# Nanobody substitutions against a Panacea domain protein

The target is an antitoxin SocA-like Panacea domain-containing protein from Arcobacteraceae.

Target sequence: MNIDMTKVANIILYMLHKQVKQLNDKKILIMLFLIDYNHLNFCGKKITKDKYKKSARYPEAVILSELFDIIANSEDLEEDDERIYLIQELFDYLDIEIKEKENFIELNFIKLPDEDFDESTFSKDEMKTIHKIVSLYKDFSSRNLANECFKIEEVRKTPKDEIII

Starting nanobody, numbered sequentially along the chain: QVQLVESGGGLVQAGGSLRLSCAASGFRFGVWRMEWYRQAPGKEREGVARINGAGHGTRYADSVKGRFTISRDNAKNTVYLQMNSLKPEDTAVYYCNVPILRKGLGLQNYWGQGTQVTVSA

This is the structural model for those sequences.
Amino acid sequence: MNIDMTKVANIILYMLHKQVKQLNDKKILIMLFLIDYNHLNFCGKKITKDKYKKSARYPEAVILSELFDIIANSEDLEEDDERIYLIQELFDYLDIEIKEKENFIELNFIKLPDEDFDESTFSKDEMKTIHKIVSLYKDFSSRNLANECFKIEEVRKTPKDEIII
Amino acid sequence: QVQLVESGGGLVQAGGSLRLSCAASGFRFGVWRMEWYRQAPGKEREGVARINGAGHGTRYADSVKGRFTISRDNAKNTVYLQMNSLKPEDTAVYYCNVPILRKGLGLQNYWGQGTQVTVSA
Repeated sequence: MNIDMTKVANIILYMLHKQVKQLNDKKILIMLFLIDYNHLNFCGKKITKDKYKKSARYPEAVILSELFDIIANSEDLEEDDERIYLIQELFDYLDIEIKEKENFIELNFIKLPDEDFDESTFSKDEMKTIHKIVSLYKDFSSRNLANECFKIEEVRKTPKDEIII
Repeated sequence: QVQLVESGGGLVQAGGSLRLSCAASGFRFGVWRMEWYRQAPGKEREGVARINGAGHGTRYADSVKGRFTISRDNAKNTVYLQMNSLKPEDTAVYYCNVPILRKGLGLQNYWGQGTQVTVSA
């Protein structure tokens, strides 16, 4: 797996520190796309190293969306399934509150006591991108975040289910 | 089935030491973070110490920093709490805890039966 879960967890901790409103799984996924897209344009590389594919509602993180689905549906993983270590790495930093809605499950992330984001996890350029995107969108709804993604030509022109970045 | 069995509690004079153990079974021990909690009579249960699955990330409540040490031995499926410089206010039932991802439930907390620690003045 080529996702950087330490960086993912620390970005989530940063969003909690900045009091991003209603920080649920959907908002996290969209914010991470915007962060990775902007950093790719700025420095030529992604921060989290996930891939994002075109879907009807918003760009979907390939690895992280799958992990969130496993958590939300609490799927049983085989003993040799290495994805459990990616999930465990996330839970070293965070707790999760599962909220059952009428038609879907929502994940809300909670900071563990005495866990704070570690700025030394990121380069100066990575931190610039993270700060910029979180500051710009902290008060946006998930719908408004998704709308921001569709203003990006590369998102619009990518065929459904194909990789955007 | 998940089982957590605490041991090592007892009566000790202030300034003394105790070492608690939590024997664990029924889950992939080295994957999950583990914690010690305590509950004194008439008080809410409170977190004392936390250790990550790999055994090197630790966190402590302010009231116990410098006196208590959490550790784990993943080969023996056991978590320890070394308690030094004990005070009467450390008197409580101490519980071992593990949150495990369970189908349909998210992180499900599992608890041991607890072990009593009593610190006399």

All structures and binding outcomes here are computed, not measured.

## The binder's loops and the target's surface

Problem 1. The starting binder is the reference. Its R28 hydrogen-bonds to the backbone of target E79, and its G104 grazes target N73, S74 and E100. What happens to binding when it carries R28W/G104S?

Solution. Binding probably deteriorates, so the reference stays. The variant cannot be placed reliably on the target, leaving no contacts to explain the loss or assign it to either substitution.

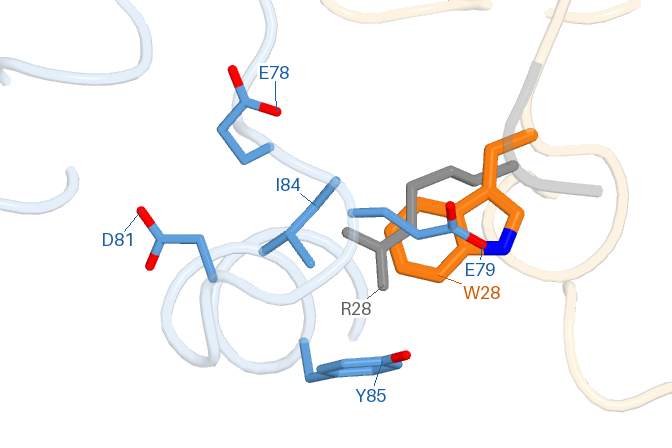
R28W near target E79, I84 and Y85, with the old side chain gray, the new one orange and target residues blue. Here and below, any dashes link polar atoms that lie close in one sampled model; the discussion ignores those that don't recur across predictions.

Problem 2. Binder L107, in CDR3, rests against target F91. What is the expected binding outcome of L107H?

Solution. Probably diminished binding, and the substitution is dropped. The variant's position is uncertain, but a polar histidine plausibly suits the aromatic F91 less well than leucine does.

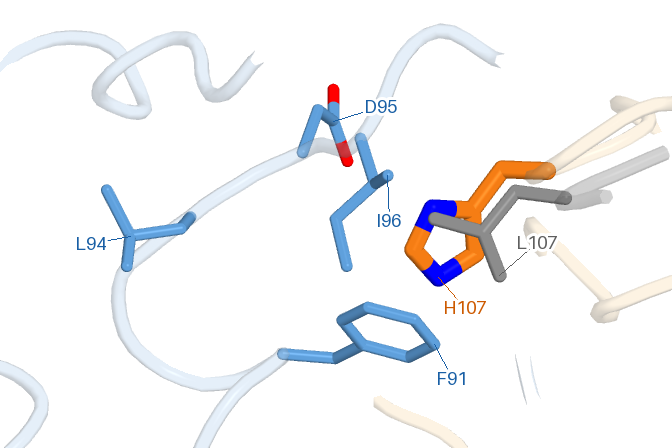
L107H near target F91, L94, D95 and I96.

Problem 3. Binder R28 bonds to the backbone of target E79. Binder R50 lies against target L112, hydrogen-bonds to the P113 backbone and forms a salt bridge with E115. Would R28L/R50Y hurt binding?

Solution. Yes, it is predicted to hurt badly, and both are discarded. No dependable pose emerges. Removing positive charges that face an acidic surface may be costly, though their shares are unknown.

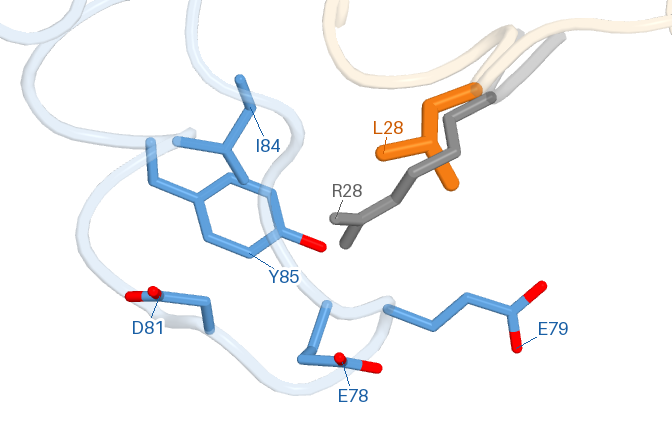
R28L near target E79, I84 and Y85, with the variant laid onto the earlier design's pose.

Problem 4. In CDR3, the backbone of R102 hydrogen-bonds to target S74, while L105 brushes target I98. Is the R102D/L105R variant worse at binding than the reference?

Solution. No, they are predicted to be comparable, and the reference stays. Both new residues only skim target S74. Binder K103 gains a salt bridge with target D76, while binder R33 loses its bond to the target L94 backbone. These changes may offset each other.

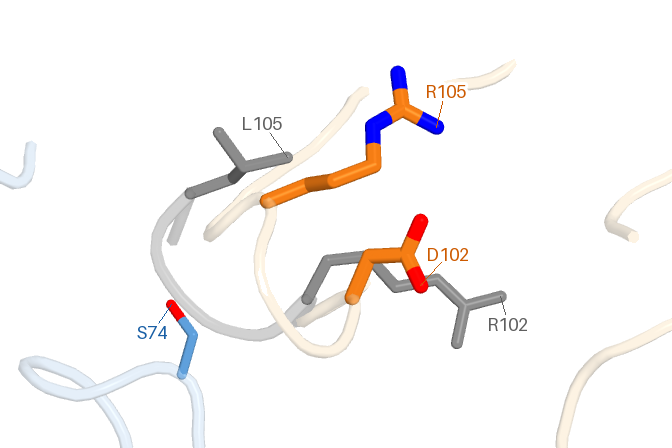
R102D/L105R beside target S74.

## CDR2, CDR3 and the target's middle stretch

Problem 5. Binder G53, in CDR2, makes only glancing contact with target Q88 and D92. Categorise G53S: affinity-enhancing, affinity-reducing or affinity-neutral.

Solution. Affinity-enhancing, by prediction, and this becomes the reference. Serine hydrogen-bonds to target Q88 and D92, and its backbone also bonds to D92. A small hydroxyl seems well matched to these polar helix residues, outweighing the loss of binder R33's salt bridge with target D95.

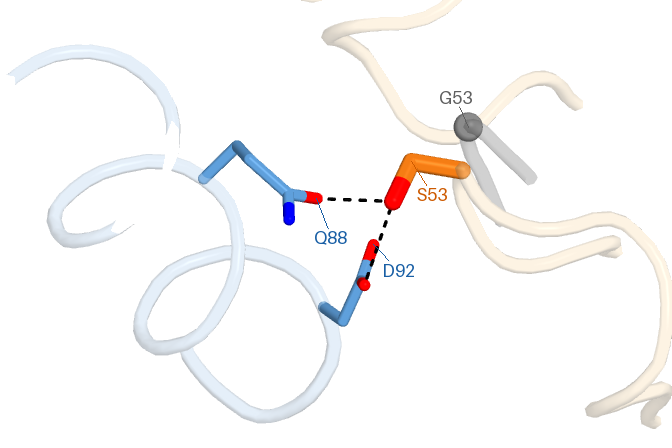
G53S beside target Q88 and D92.

Problem 6. Binder S53 bonds to target Q88 and D92. Binder K103 lies along target S74 and E75, with a backbone-to-backbone hydrogen bond to S74. What happens to binding with S53L/K103Y?

Solution. Binding probably deteriorates sharply, so neither is kept. The variant has no trustworthy placement. Leucine cannot make serine's side-chain hydrogen bonds, and tyrosine removes a positive charge near acidic residues, so either could be responsible.

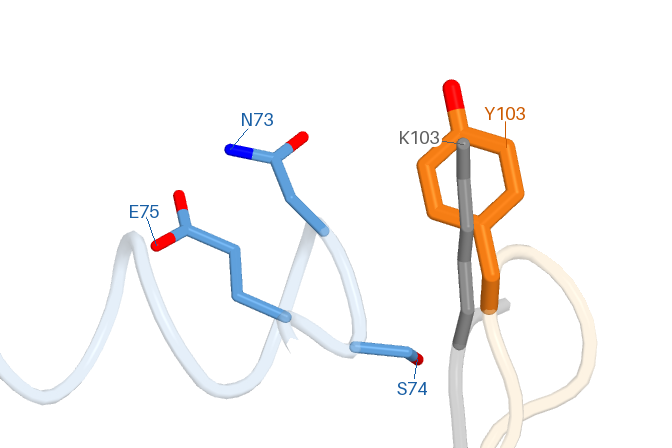
K103Y near target N73, S74 and E75.

Problem 7. Binder N52 sits against target D92, and binder R102 now forms a salt bridge with target D76. What is the expected binding outcome of N52H/R102E?

Solution. Probably improved binding, and both join the reference. H52 contacts target D92 and Y93 and hydrogen-bonds to the D92 backbone and to E115. E102 gives up the salt bridge but bonds through its backbone to target S74. The histidine ring, linking separate stretches of the target, is the likelier contributor, although it is not tested alone.

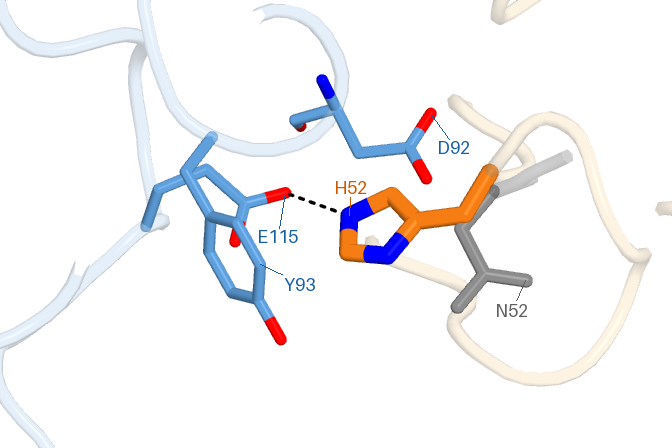
N52H among target D92, Y93 and E115.

Problem 8. Binder E102 has that backbone bond to target S74, and binder L107 nestles against target F91, D95 and I96. Would E102P/L107D hurt binding?

Solution. Yes, it is predicted to hurt, and the reference stands. P102 keeps the backbone bond, but D107 makes no lasting contact, although binder R33 regains its salt bridge with target D95. As in round 2, a polar residue at 107 seems a poor partner for this largely hydrophobic patch. Proline may also contribute.

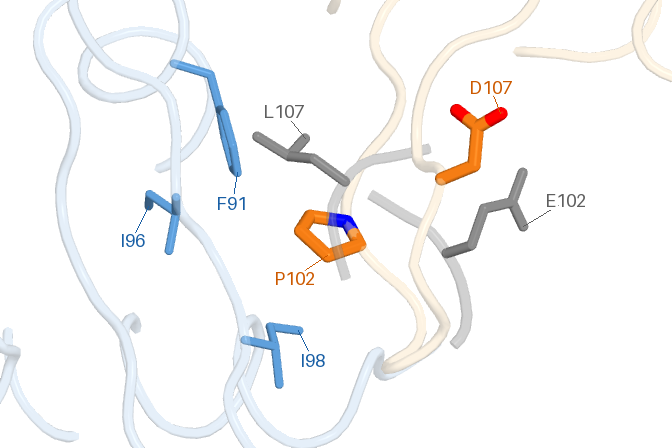
E102P/L107D with target F91, I96 and I98, the old binder laid onto the new pose.

Problem 9. Binder G104 grazes target N73 and S74, and binder L105 grazes S74. Is the G104K/L105S variant worse at binding than the reference?

Solution. No, their predicted binding is comparable, and the pair is not adopted. Both new residues merely brush target S74, suggesting that this part of CDR3 contributes little directly.

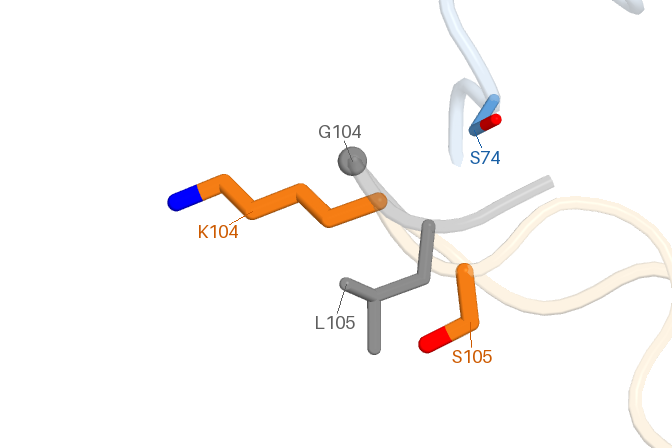
G104K/L105S beside target S74.

## Around the target helix and the L112–E115 loop

Problem 10. Binder G30, in CDR1, just reaches target Q88, while binder A54, in CDR2, has no consistent contact. Categorise G30D/A54V: affinity-enhancing, affinity-reducing or affinity-neutral.

Solution. Strongly affinity-enhancing, as computed, giving a new reference. D30 lies against target Y85 and hydrogen-bonds to it, while its backbone bonds to Q88. V54 fits against target Q88 and E89, with a backbone bond to D92. Binder W32 also gains contact with target F91, and binder R33 with target D92. Together the substitutions appear to seat both loops more closely on the helix.

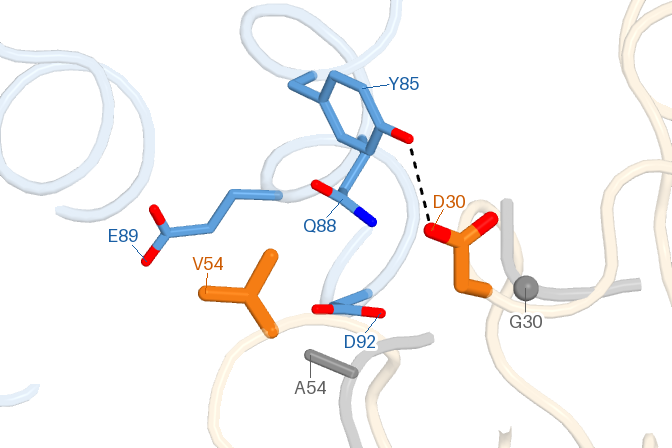
G30D/A54V with target Y85, Q88, E89 and D92.

Problem 11. Binder R50 engages target L112, the P113 backbone and E115, while binder L107 contacts target F91 and D95. What happens to binding with R50K/L107M?

Solution. Binding probably deteriorates greatly, and both are rejected. K50 forms salt bridges with target D114 and E115 and bonds to the D92 backbone, but leaves L112 and P113. M107 contacts target F91 and I96. Binder E35 comes near the like-charged target D114, and CDR1 loses its backbone bonds to target Q88. Positive charge alone may not replace arginine's reach and shape, though methionine's share is unknown.

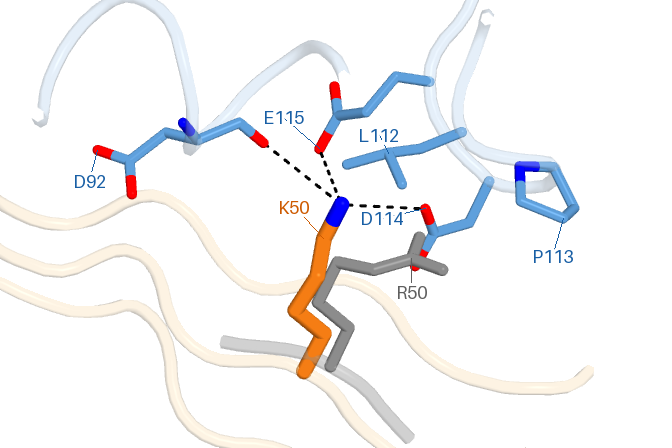
R50K near target D92, L112, P113, D114 and E115.

Problem 12. Binder S53 hydrogen-bonds to target Q88 and D92, and binder G104 here skims target I98. What is the expected binding outcome of S53G/G104R?

Solution. Probably diminished binding, so the reference is unchanged. R104 gains a salt bridge with target E100, but G53 keeps only the backbone bond to D92. Binder D30, W32 and R33 also lose contacts on the helix. Since round 5 isolates serine's benefit, its removal is the likelier cause.

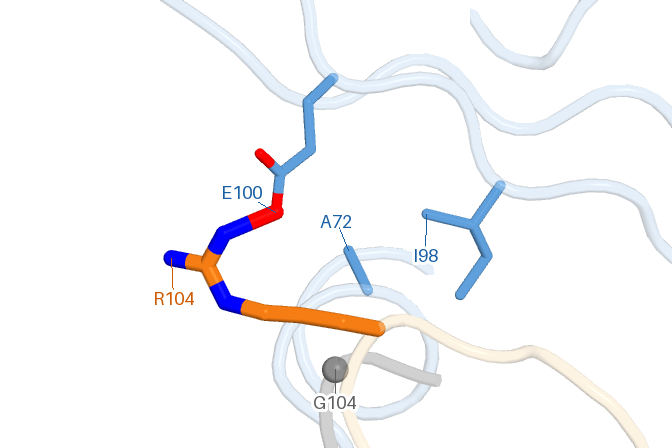
G104R near target A72, I98 and E100.

Problem 13. Binder V54 fits against target Q88 and E89, and its backbone bonds to D92. Would V54G hurt binding?

Solution. Yes, it is predicted to hurt, and valine stays. Glycine holds no steady contact. CDR1 loses hydrogen bonds to target Y85 and Q88, and new CDR3 contacts with target S74, D76 and I96 do not compensate. This single substitution suggests that valine's bulk also helps hold the neighbouring loop in place.

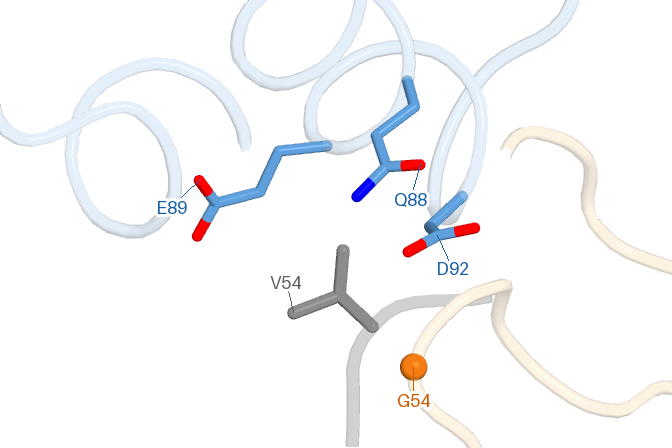
V54G beside target Q88, E89 and D92.

Problem 14. Binder R50 spans target L112, P113 and E115, while binder V54 meets target Q88, E89 and D92. Is the R50F/V54S variant worse at binding than the reference?

Solution. Yes, it is predicted to be far worse, and is set aside. F50 retains only the contact with target L112, and S54 scarcely reaches target D92. CDR1 again loses its backbone bonds to target Q88. Losing arginine's polar bonds and valine's hydrophobic bulk could both matter.

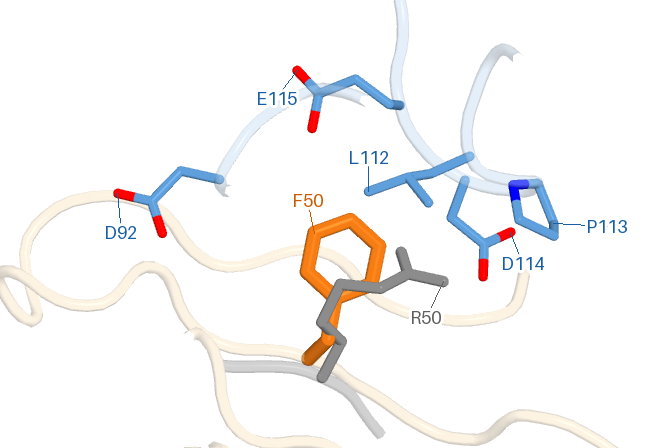
R50F near target L112, P113, D114 and E115.

Problem 15. Binder H52 touches target D92 and Y93 and hydrogen-bonds to the D92 backbone and to E115. Categorise H52K: affinity-enhancing, affinity-reducing or affinity-neutral.

Solution. Strongly affinity-reducing, by prediction, so histidine stays. Lysine forms a salt bridge with target E115 and still touches D92, but loses Y93 and the backbone bond. CDR1 also loses bonds to target Y85 and Q88. Even among acidic residues, the ring's fit appears more valuable than a full positive charge.

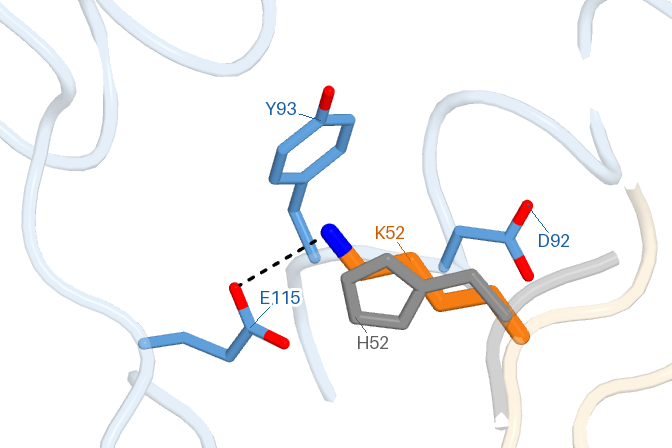
H52K among target D92, Y93 and E115.

Problem 16. Binder R28 now contacts target E79 and hydrogen-bonds to its backbone and to Y85. Binder R50 engages target L112, P113 and E115. What happens to binding with R28Y/R50Y?

Solution. Binding probably deteriorates severely, and both arginines stay. Y28 contacts target E79 and Y85 but loses the E79 backbone bond. Y50 keeps arginine's partners, with a hydrogen bond replacing the salt bridge. Binder D62 approaches the like-charged target D114, and binder D30 loses its hydrogen bonds. Similar contacts apparently cannot make up for the lost arginines, whose effects are not separated.

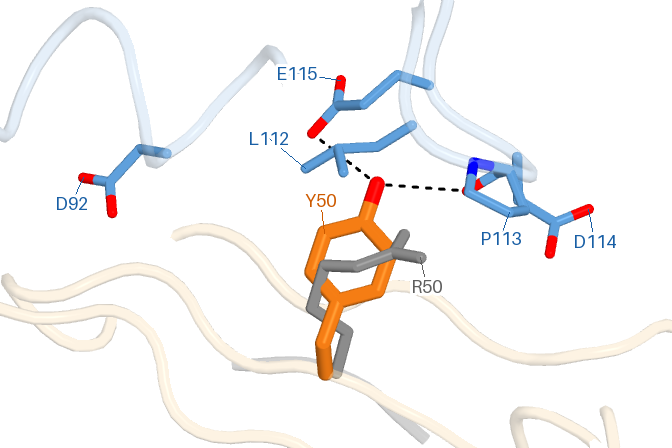
R50Y near target L112, P113, D114 and E115.

## CDR3 and target F91

Problem 17. Binder L101 rests against target I71 and F91. What is the expected binding outcome of L101E?

Solution. Probably diminished binding, so leucine stays. Glutamate contacts target F91 and I98 but leaves I71, and binder W32 shifts from target I84 and F91 to Q88. Placing a charge against hydrophobic side chains is the likely cost.

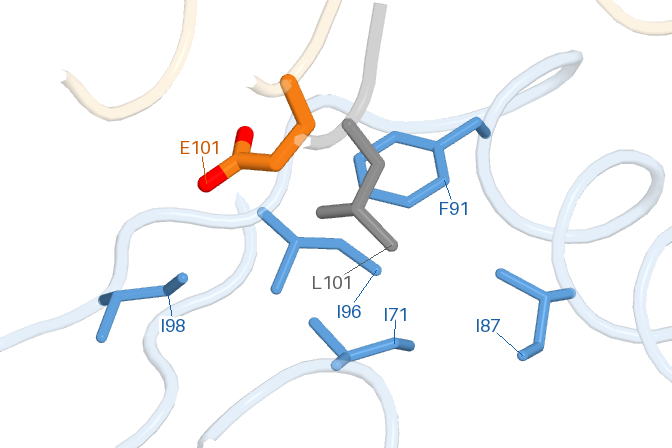
L101E among target I71, I87, F91, I96 and I98.

## What the target wants

The best design is the round 10 reference, carrying G30D/N52H/G53S/A54V/R102E. It has a confidently modelled interface and is predicted to bind far better than the starting nanobody.

Final sequence: QVQLVESGGGLVQAGGSLRLSCAASGFRFDVWRMEWYRQAPGKEREGVARIHSVGHGTRYADSVKGRFTISRDNAKNTVYLQMNSLKPEDTAVYYCNVPILEKGLGLQNYWGQGTQVTVSA

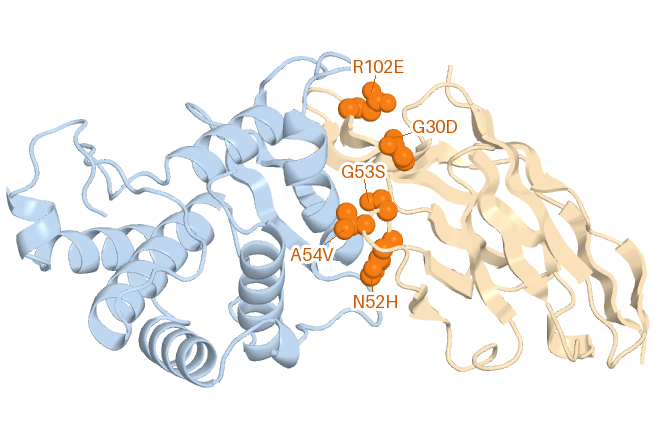
The whole final complex, with the target pale blue, the binder pale orange and side chains that differ from the start as orange spheres.

Along the target helix from I84 to Y93, the predictions favor close fit and hydrogen bonding: histidine at binder position 52, a small hydroxyl at 53 and a compact hydrophobic side chain at 54. Aspartate at 30 suits target Y85, though its benefit is seen only together with V54.

Around target F91, they favor hydrophobic residues, with leucine at binder positions 101 and 107. At the acidic edges, they favor keeping binder R50 for the target's L112–E115 loop and R28 for target E79, although neither is replaced alone. Binder V31, W32, R33 and R59 also carry contacts but are never varied. Positions 102, 104 and 105 appear more tolerant.

The predictions argue against polar or charged residues at 101 and 107, shrinking 53 or 54, and trading the fit of H52 or R50 for lysine. A new salt bridge is not favored when it comes at the expense of contacts along the helix.